The target is an SRPBCC family protein from Lolliginicoccus.

Target sequence: MDITRHINAPVGRVWRIITDLDNAADVLDGITRIERLSGDGYEVGTRWRETRKMLGREASEEMWVTEVEAPHRTVVAAGHGSVSYETEFQLADSDGGTAVTMRFSARMPERRGLRKLADKAMVRLGTSLTRKAMEKDLYCIAREAEKTT

Starting nanobody, numbered sequentially along the chain: EVQLQASGGGLVQAGGSLRLSCAASGRLFSDSVMAWFRQAPGKEREFVTAILWSEDITSYTDSVKGRFTISRDNAKNTVYLEMNSLKPEDTAVYYCATFELIINGKLFDPSEDIYWGQGTQVTVSS

A model of the two together, with the target as the first chain:
Amino acid sequence: MDITRHINAPVGRVWRIITDLDNAADVLDGITRIERLSGDGYEVGTRWRETRKMLGREASEEMWVTEVEAPHRTVVAAGHGSVSYETEFQLADSDGGTAVTMRFSARMPERRGLRKLADKAMVRLGTSLTRKAMEKDLYCIAREAEKTT
Amino acid sequence: EVQLQASGGGLVQAGGSLRLSCAASGRLFSDSVMAWFRQAPGKEREFVTAILWSEDITSYTDSVKGRFTISRDNAKNTVYLEMNSLKPEDTAVYYCATFELIINGKLFDPSEDIYWGQGTQVTVSS
Repeated sequence: MDITRHINAPVGRVWRIITDLDNAADVLDGITRIERLSGDGYEVGTRWRETRKMLGREASEEMWVTEVEAPHRTVVAAGHGSVSYETEFQLADSDGGTAVTMRFSARMPERRGLRKLADKAMVRLGTSLTRKAMEKDLYCIAREAEKTT
Repeated sequence: EVQLQASGGGLVQAGGSLRLSCAASGRLFSDSVMAWFRQAPGKEREFVTAILWSEDITSYTDSVKGRFTISRDNAKNTVYLEMNSLKPEDTAVYYCATFELIINGKLFDPSEDIYWGQGTQVTVSS
């Protein structure tokens, strides 16, 4: 699943906002807390615990950086039990600003019995909720990047 | 614990309409999903439609898209299934169910506990 947003700001500025973990909770309305687990910058292996408020509840997930190609591309992974997902950010110069593409992919365990029925119900609902969260994140990044300083 | 009561089934001619209800007699949460499944004779139970309890986010199986509409009334702890343009192949026992979402960052996964209502028979005659 991909979403793209044009941001009226230079690639370098958008990149600094996306990779600034220490200020992420102030920039991204969906994030309530960031706890660094390793590293003090943004590089492959940087790891943190991210807390989000989703559907009126707080949920935490451990996140880590798997790829960095500054200032154009980064991949962040997350996992819980047998479920894992990745978010890829791709930044391209576009019409005096930046086109930011977020790509989300997940790996789910095979399921049987009644659980398989619930999984079928969730294929489309889950995708819609994930898309909504990603769009909110891009909106917040754009808002921060487009501020006059 | 949640108990679900499905109602509104019956016999209807092809092209007709029915409205099913599923009333919950327990607490539903913002991360609850209410869903309809159906089981035709000799077939496995299959997904029909679902709605998030906190927002108007819905999902439909392709064969009912455009004909069925799910809705919710949070004040009455009830979801409805409006079935229009009914076909003989819609004949089944319809079940409502509820489960909660497990939230893993931006990924949403159903909980292991699924609560099922009793079925209501829908029969569509040709």

Every structure and every effect on binding described here comes from computation, not measurement.

## Step 1: S54->R

Replacing S54 in the binder's CDR2 with arginine is predicted to be tolerated, with no real gain. Serine only grazes target L55, and arginine does little more beside L55 and G56, finding no acidic partner. Some contacts form elsewhere while others go, including the salt bridges from binder E55 and D62. The starting design is kept.

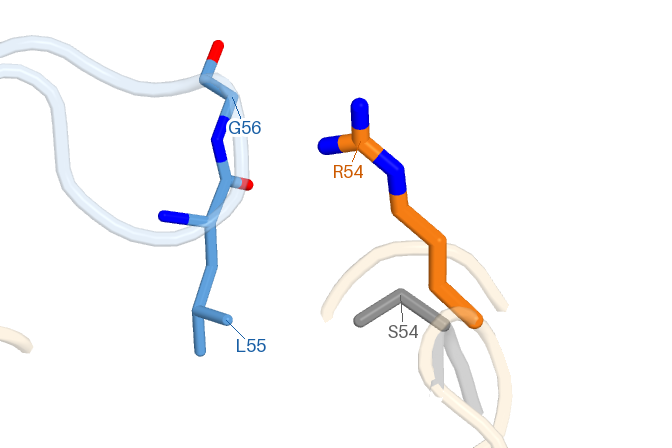
S54->R beside target L55 and G56, with the old side chain gray, the new one orange and target residues blue. Throughout, dashed lines are the polar contacts of just the one model drawn; the text goes by what most predictions agree on, which may be fewer bonds.

## Step 2: K106->S

With K106->S in CDR3, predicted affinity decreases sharply. Lysine lies against target A133 and M134 and forms a salt bridge with D137, while its backbone hydrogen bonds to Y85 and T130. The serine variant cannot be placed reliably on the target, which suggests that this site needs a side chain with more reach. Lysine stays.

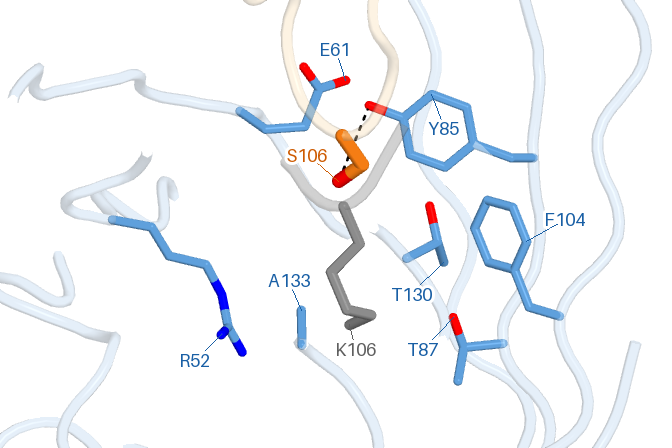
K106->S among target R52, Y85, T130 and A133.

## Step 3: D31->P

The CDR1 replacement D31->P leaves predicted affinity essentially unchanged. Proline keeps the contact with target L55 and R57 but cannot reproduce aspartate's salt bridge to R57. That charge pair, at least, appears dispensable. The replacement is not carried forward.

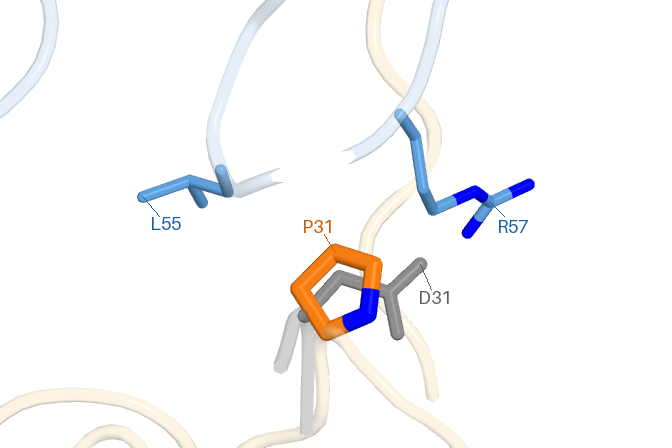
D31->P next to target L55 and R57.

## Step 4: L52->F and F108->L

When L52->F in CDR2 is combined with F108->L in CDR3, the modelled interface deteriorates. The new F52 adds target L125 to the L55 and L129 contacts that leucine made. At binder position 108, leucine keeps L129 and touches M122, but loses the ring's contacts with M54 and L55. The salt bridge from binder D62 to target R124 also goes. The smaller side chain at 108 may be responsible, but this step cannot separate the replacements. Both are dropped.

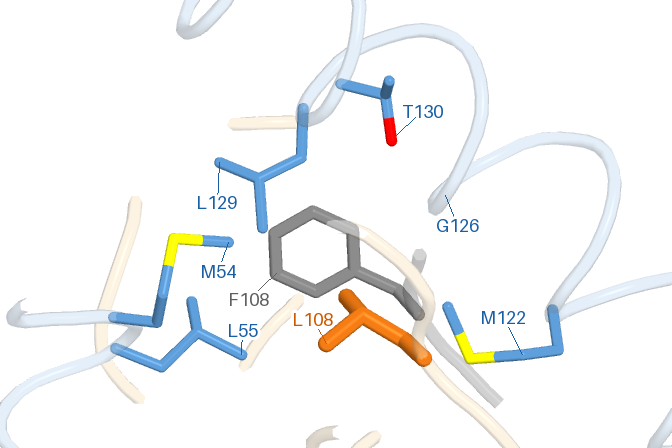
F108->L among target M54, L55, M122 and L129.

## Step 5: F99->P

F99->P in CDR3 is predicted to be severely damaging. Phenylalanine covers A118, A121 and M122, a hydrophobic patch on a target helix, whereas the proline variant yields no dependable model of the complex. Proline probably covers too little of the patch and may also distort the base of the loop. F99 is retained.

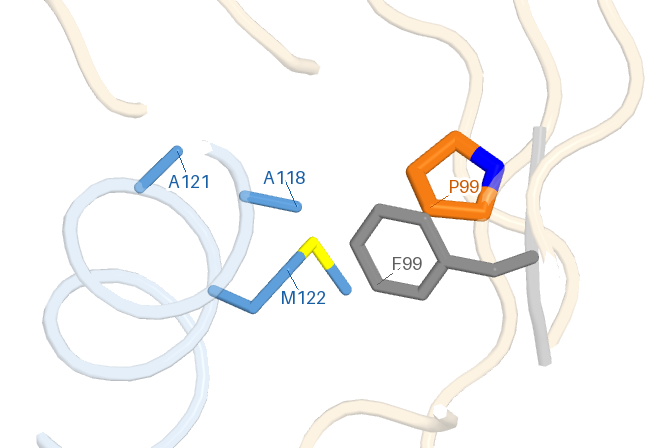
F99->P opposite target A118, A121 and M122.

## Step 6: D31->S

Predicted affinity holds steady with D31->S in CDR1. Serine gives up the salt bridge to target R57 and only brushes that residue and L55. Together with the proline result, this suggests that position 31 contributes little. The starting design remains the best design so far.

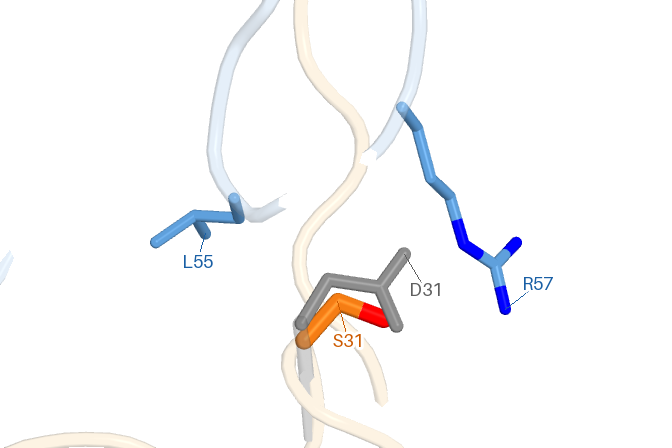
D31->S near target L55 and R57.

## Step 7: S30->D and E112->P

The modelled interface improves with S30->D in CDR1 and E112->P in CDR3. Binder S30 hydrogen bonded to the backbone of target L55, and aspartate rests against that residue instead. Position 112 is at the fringe of target R115 both before and after. Binder L101 gains a backbone hydrogen bond to target R57.

Proline might stiffen CDR3, and aspartate might suit the positive charge around R57, but the contacts do not clearly explain the gain and neither replacement can be credited alone. Both enter the best design so far.

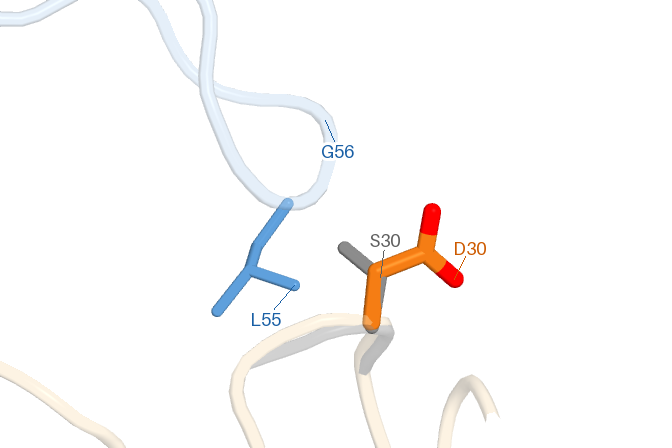
S30->D beside target L55 and G56.

## Step 8: L101->I

Predicted affinity increases with L101->I in CDR3. Isoleucine preserves the contact with target M122 and adds a marginal one with L55. The backbone hydrogen bond to target R57 is lost, but neighbouring binder E100 now forms a salt bridge with that arginine. Branching closer to the backbone may settle the loop into a better fit with no change in size or polarity. I101 joins the best design so far.

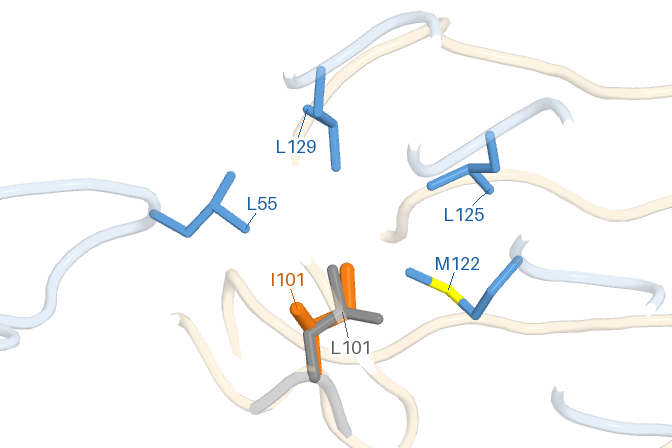
L101->I among target L55, M122, L125 and L129.

## Step 9: F99->L

F99->L in CDR3 is predicted to be damaging. Leucine still reaches target A118 and M122 but misses A121, and binder N104 loses its backbone hydrogen bond to target Y85. Hydrophobic character alone seems insufficient here, perhaps because small alanines leave a shallow surface that a broad ring covers better. Phenylalanine stays.

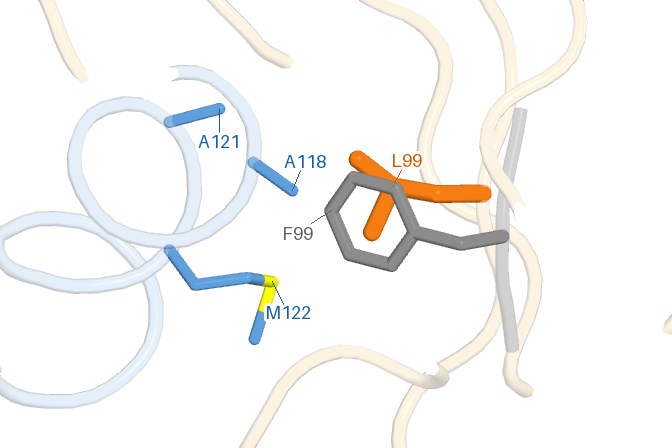
F99->L facing target A118, A121 and M122.

## Step 10: K106->Y

K106->Y in CDR3 is predicted to be advantageous. Tyrosine keeps lysine's contacts with target A133 and M134 and the backbone hydrogen bond to T130, and it also reaches T87, M102 and F104 on the target's strands. A hydrogen bond to D137 takes the place of the salt bridge, and there is no longer a positive charge here beside target R52.

The ring probably fills the largely hydrophobic space between helix and strands better than lysine does, while its hydroxyl still offers the aspartate a partner. Y106 becomes part of the best design so far.

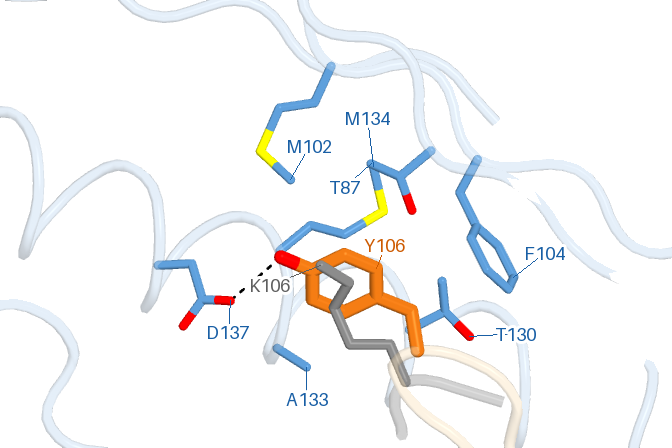
K106->Y surrounded by target T87, M102, F104, A133, M134 and D137.

## Step 11: F99->P

Tried again, now on the design carrying Y106, F99->P makes the modelled interface deteriorate greatly. Proline touches target M122 but leaves A118 and A121 uncovered, and binder framework residues R45 and F47 lose their contacts with target L117 and K120. The gains made elsewhere apparently cannot make up for the missing ring, so the replacement is rejected.

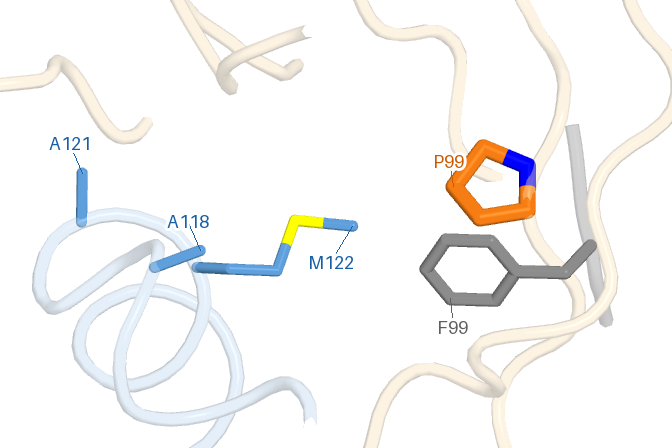
F99->P alongside target A118, A121 and M122.

## Step 12: F108->V

Predicted affinity decreases with F108->V in CDR3. Phenylalanine spans from M54 on a target strand to L129, T130 and A133 on a helix. Valine touches only G126 and L129 and seems too short to bridge the gap. This agrees with the result for leucine in step 4, this time with no second replacement involved. F108 is kept.

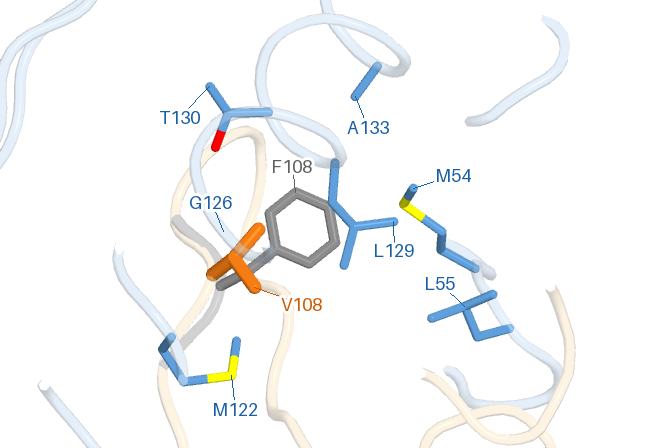
F108->V among target M54, G126, L129, T130 and A133.

## Step 13: I103->V

The CDR3 replacement I103->V is predicted to be tolerated, leaving the design about level. Valine keeps target M54 but lets go of L55, which binder I101 contacts in this model. That neighbour may compensate for the missing methyl group. With nothing gained, isoleucine stays.

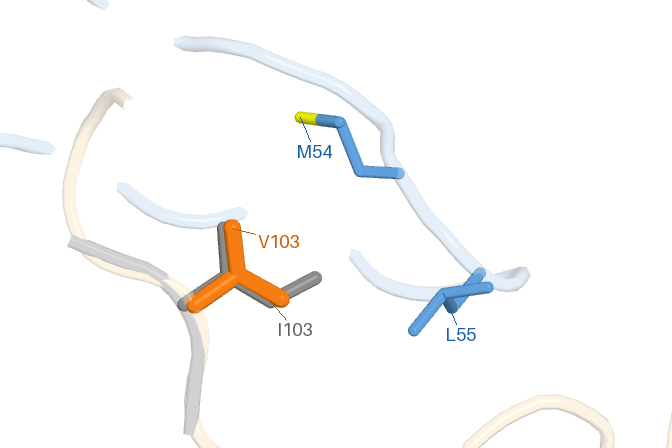
I103->V beside target M54 and L55.

## Step 14: F99->G and G105->F

Together, the CDR3 replacements F99->G and G105->F cause a large decrease in predicted affinity. G99 makes no lasting contact with the helix patch, and binder R45 and F47 again lose target L117 and K120. F105 lies against target R52 and M63 but lacks glycine's backbone hydrogen bond to Y85. The earlier results at position 99 suggest that losing its ring could account for the decline, so the effect of F105 alone remains unknown. Neither is kept.

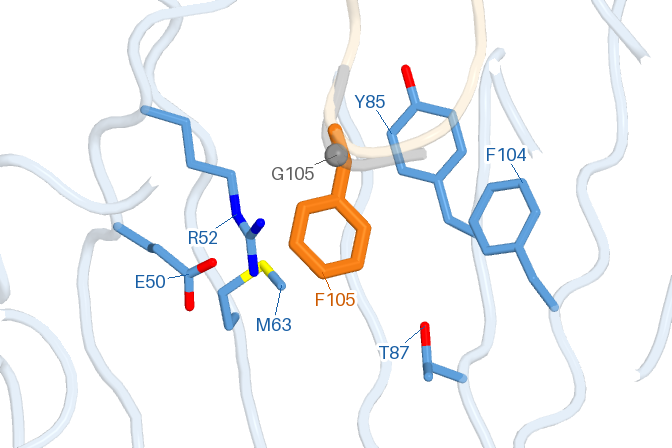
G105->F near target R52, M63 and Y85.

## Step 15: S111->I

With S111->I in CDR3, the modelled interface deteriorates. Both side chains make only glancing contact with target R115, so the contacts do not explain the result. A hydrophobic group with nothing to bury against may be unfavorable, or its branching may disturb the loop. Serine is retained.

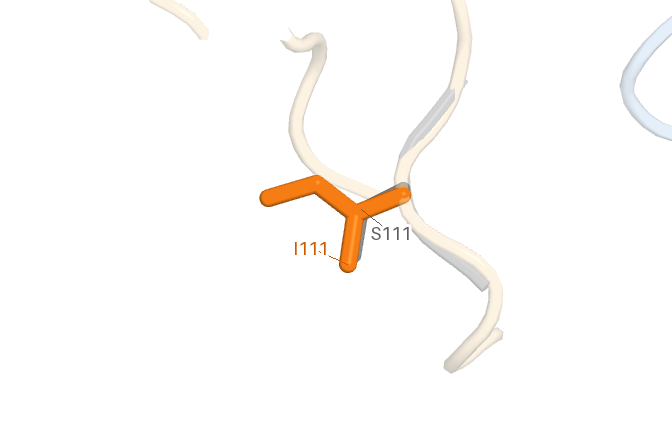
S111->I, with no target residue close enough to be drawn.

## Step 16: Y106->T and S111->H

The pairing of Y106->T and S111->H in CDR3 is predicted to be strongly damaging. Threonine keeps the backbone hydrogen bond to target T130 but loses all of tyrosine's side-chain contacts, including the hydrogen bond to D137. H111 gains a backbone hydrogen bond to target R115. Emptying the pocket is the likelier cause, given the result for serine at 106, although histidine may contribute. Both are discarded.

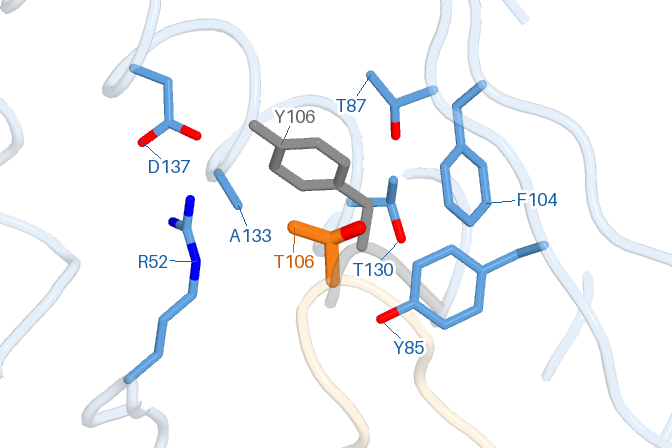
Y106->T among target T87, F104, T130, A133 and D137.

## What the target wants

The best design overall comes from step 10 and carries S30->D, L101->I, K106->Y and E112->P. Its predicted binding is far better than that of the starting nanobody, and its interface is modelled with confidence.

Final sequence: EVQLQASGGGLVQAGGSLRLSCAASGRLFDDSVMAWFRQAPGKEREFVTAILWSEDITSYTDSVKGRFTISRDNAKNTVYLEMNSLKPEDTAVYYCATFEIIINGYLFDPSPDIYWGQGTQVTVSS

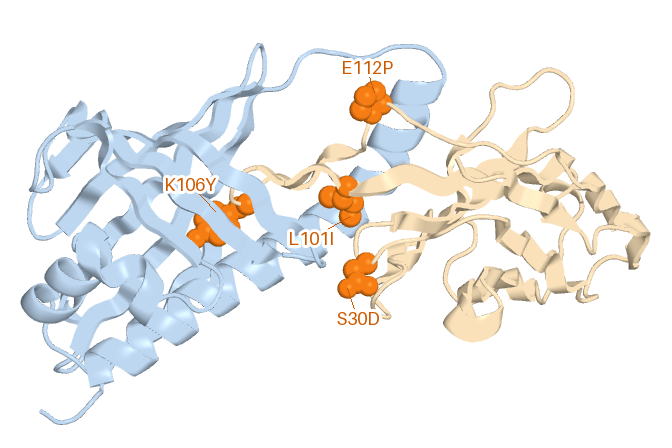
The whole final complex, with the target pale blue, the binder pale orange and the side chains that differ from the start as orange spheres.

The predictions favor an interface carried by aromatic side chains in CDR3. Binder position 99 does best with phenylalanine over target A118, A121 and M122. Position 106 favors tyrosine, which fills the pocket by target M102, F104 and M134 and hydrogen bonds to D137. Position 108 favors phenylalanine, linking target M54 to the helix around L129.

Around this core, isoleucine is preferred to leucine at binder position 101, and either isoleucine or valine serves at 103. D30 and P112 are supported only as a pair. Binder positions 31 and 54 accept the replacements tried without benefiting from them. Framework contacts with target L114 and L117, and the salt bridges from binder D109 to target R111 and R115, are present in both the starting and final models but are never tested directly.

The predictions argue against smaller side chains at binder positions 99, 106 and 108, even hydrophobic ones at 99 and 108, and against isoleucine at the peripheral position 111.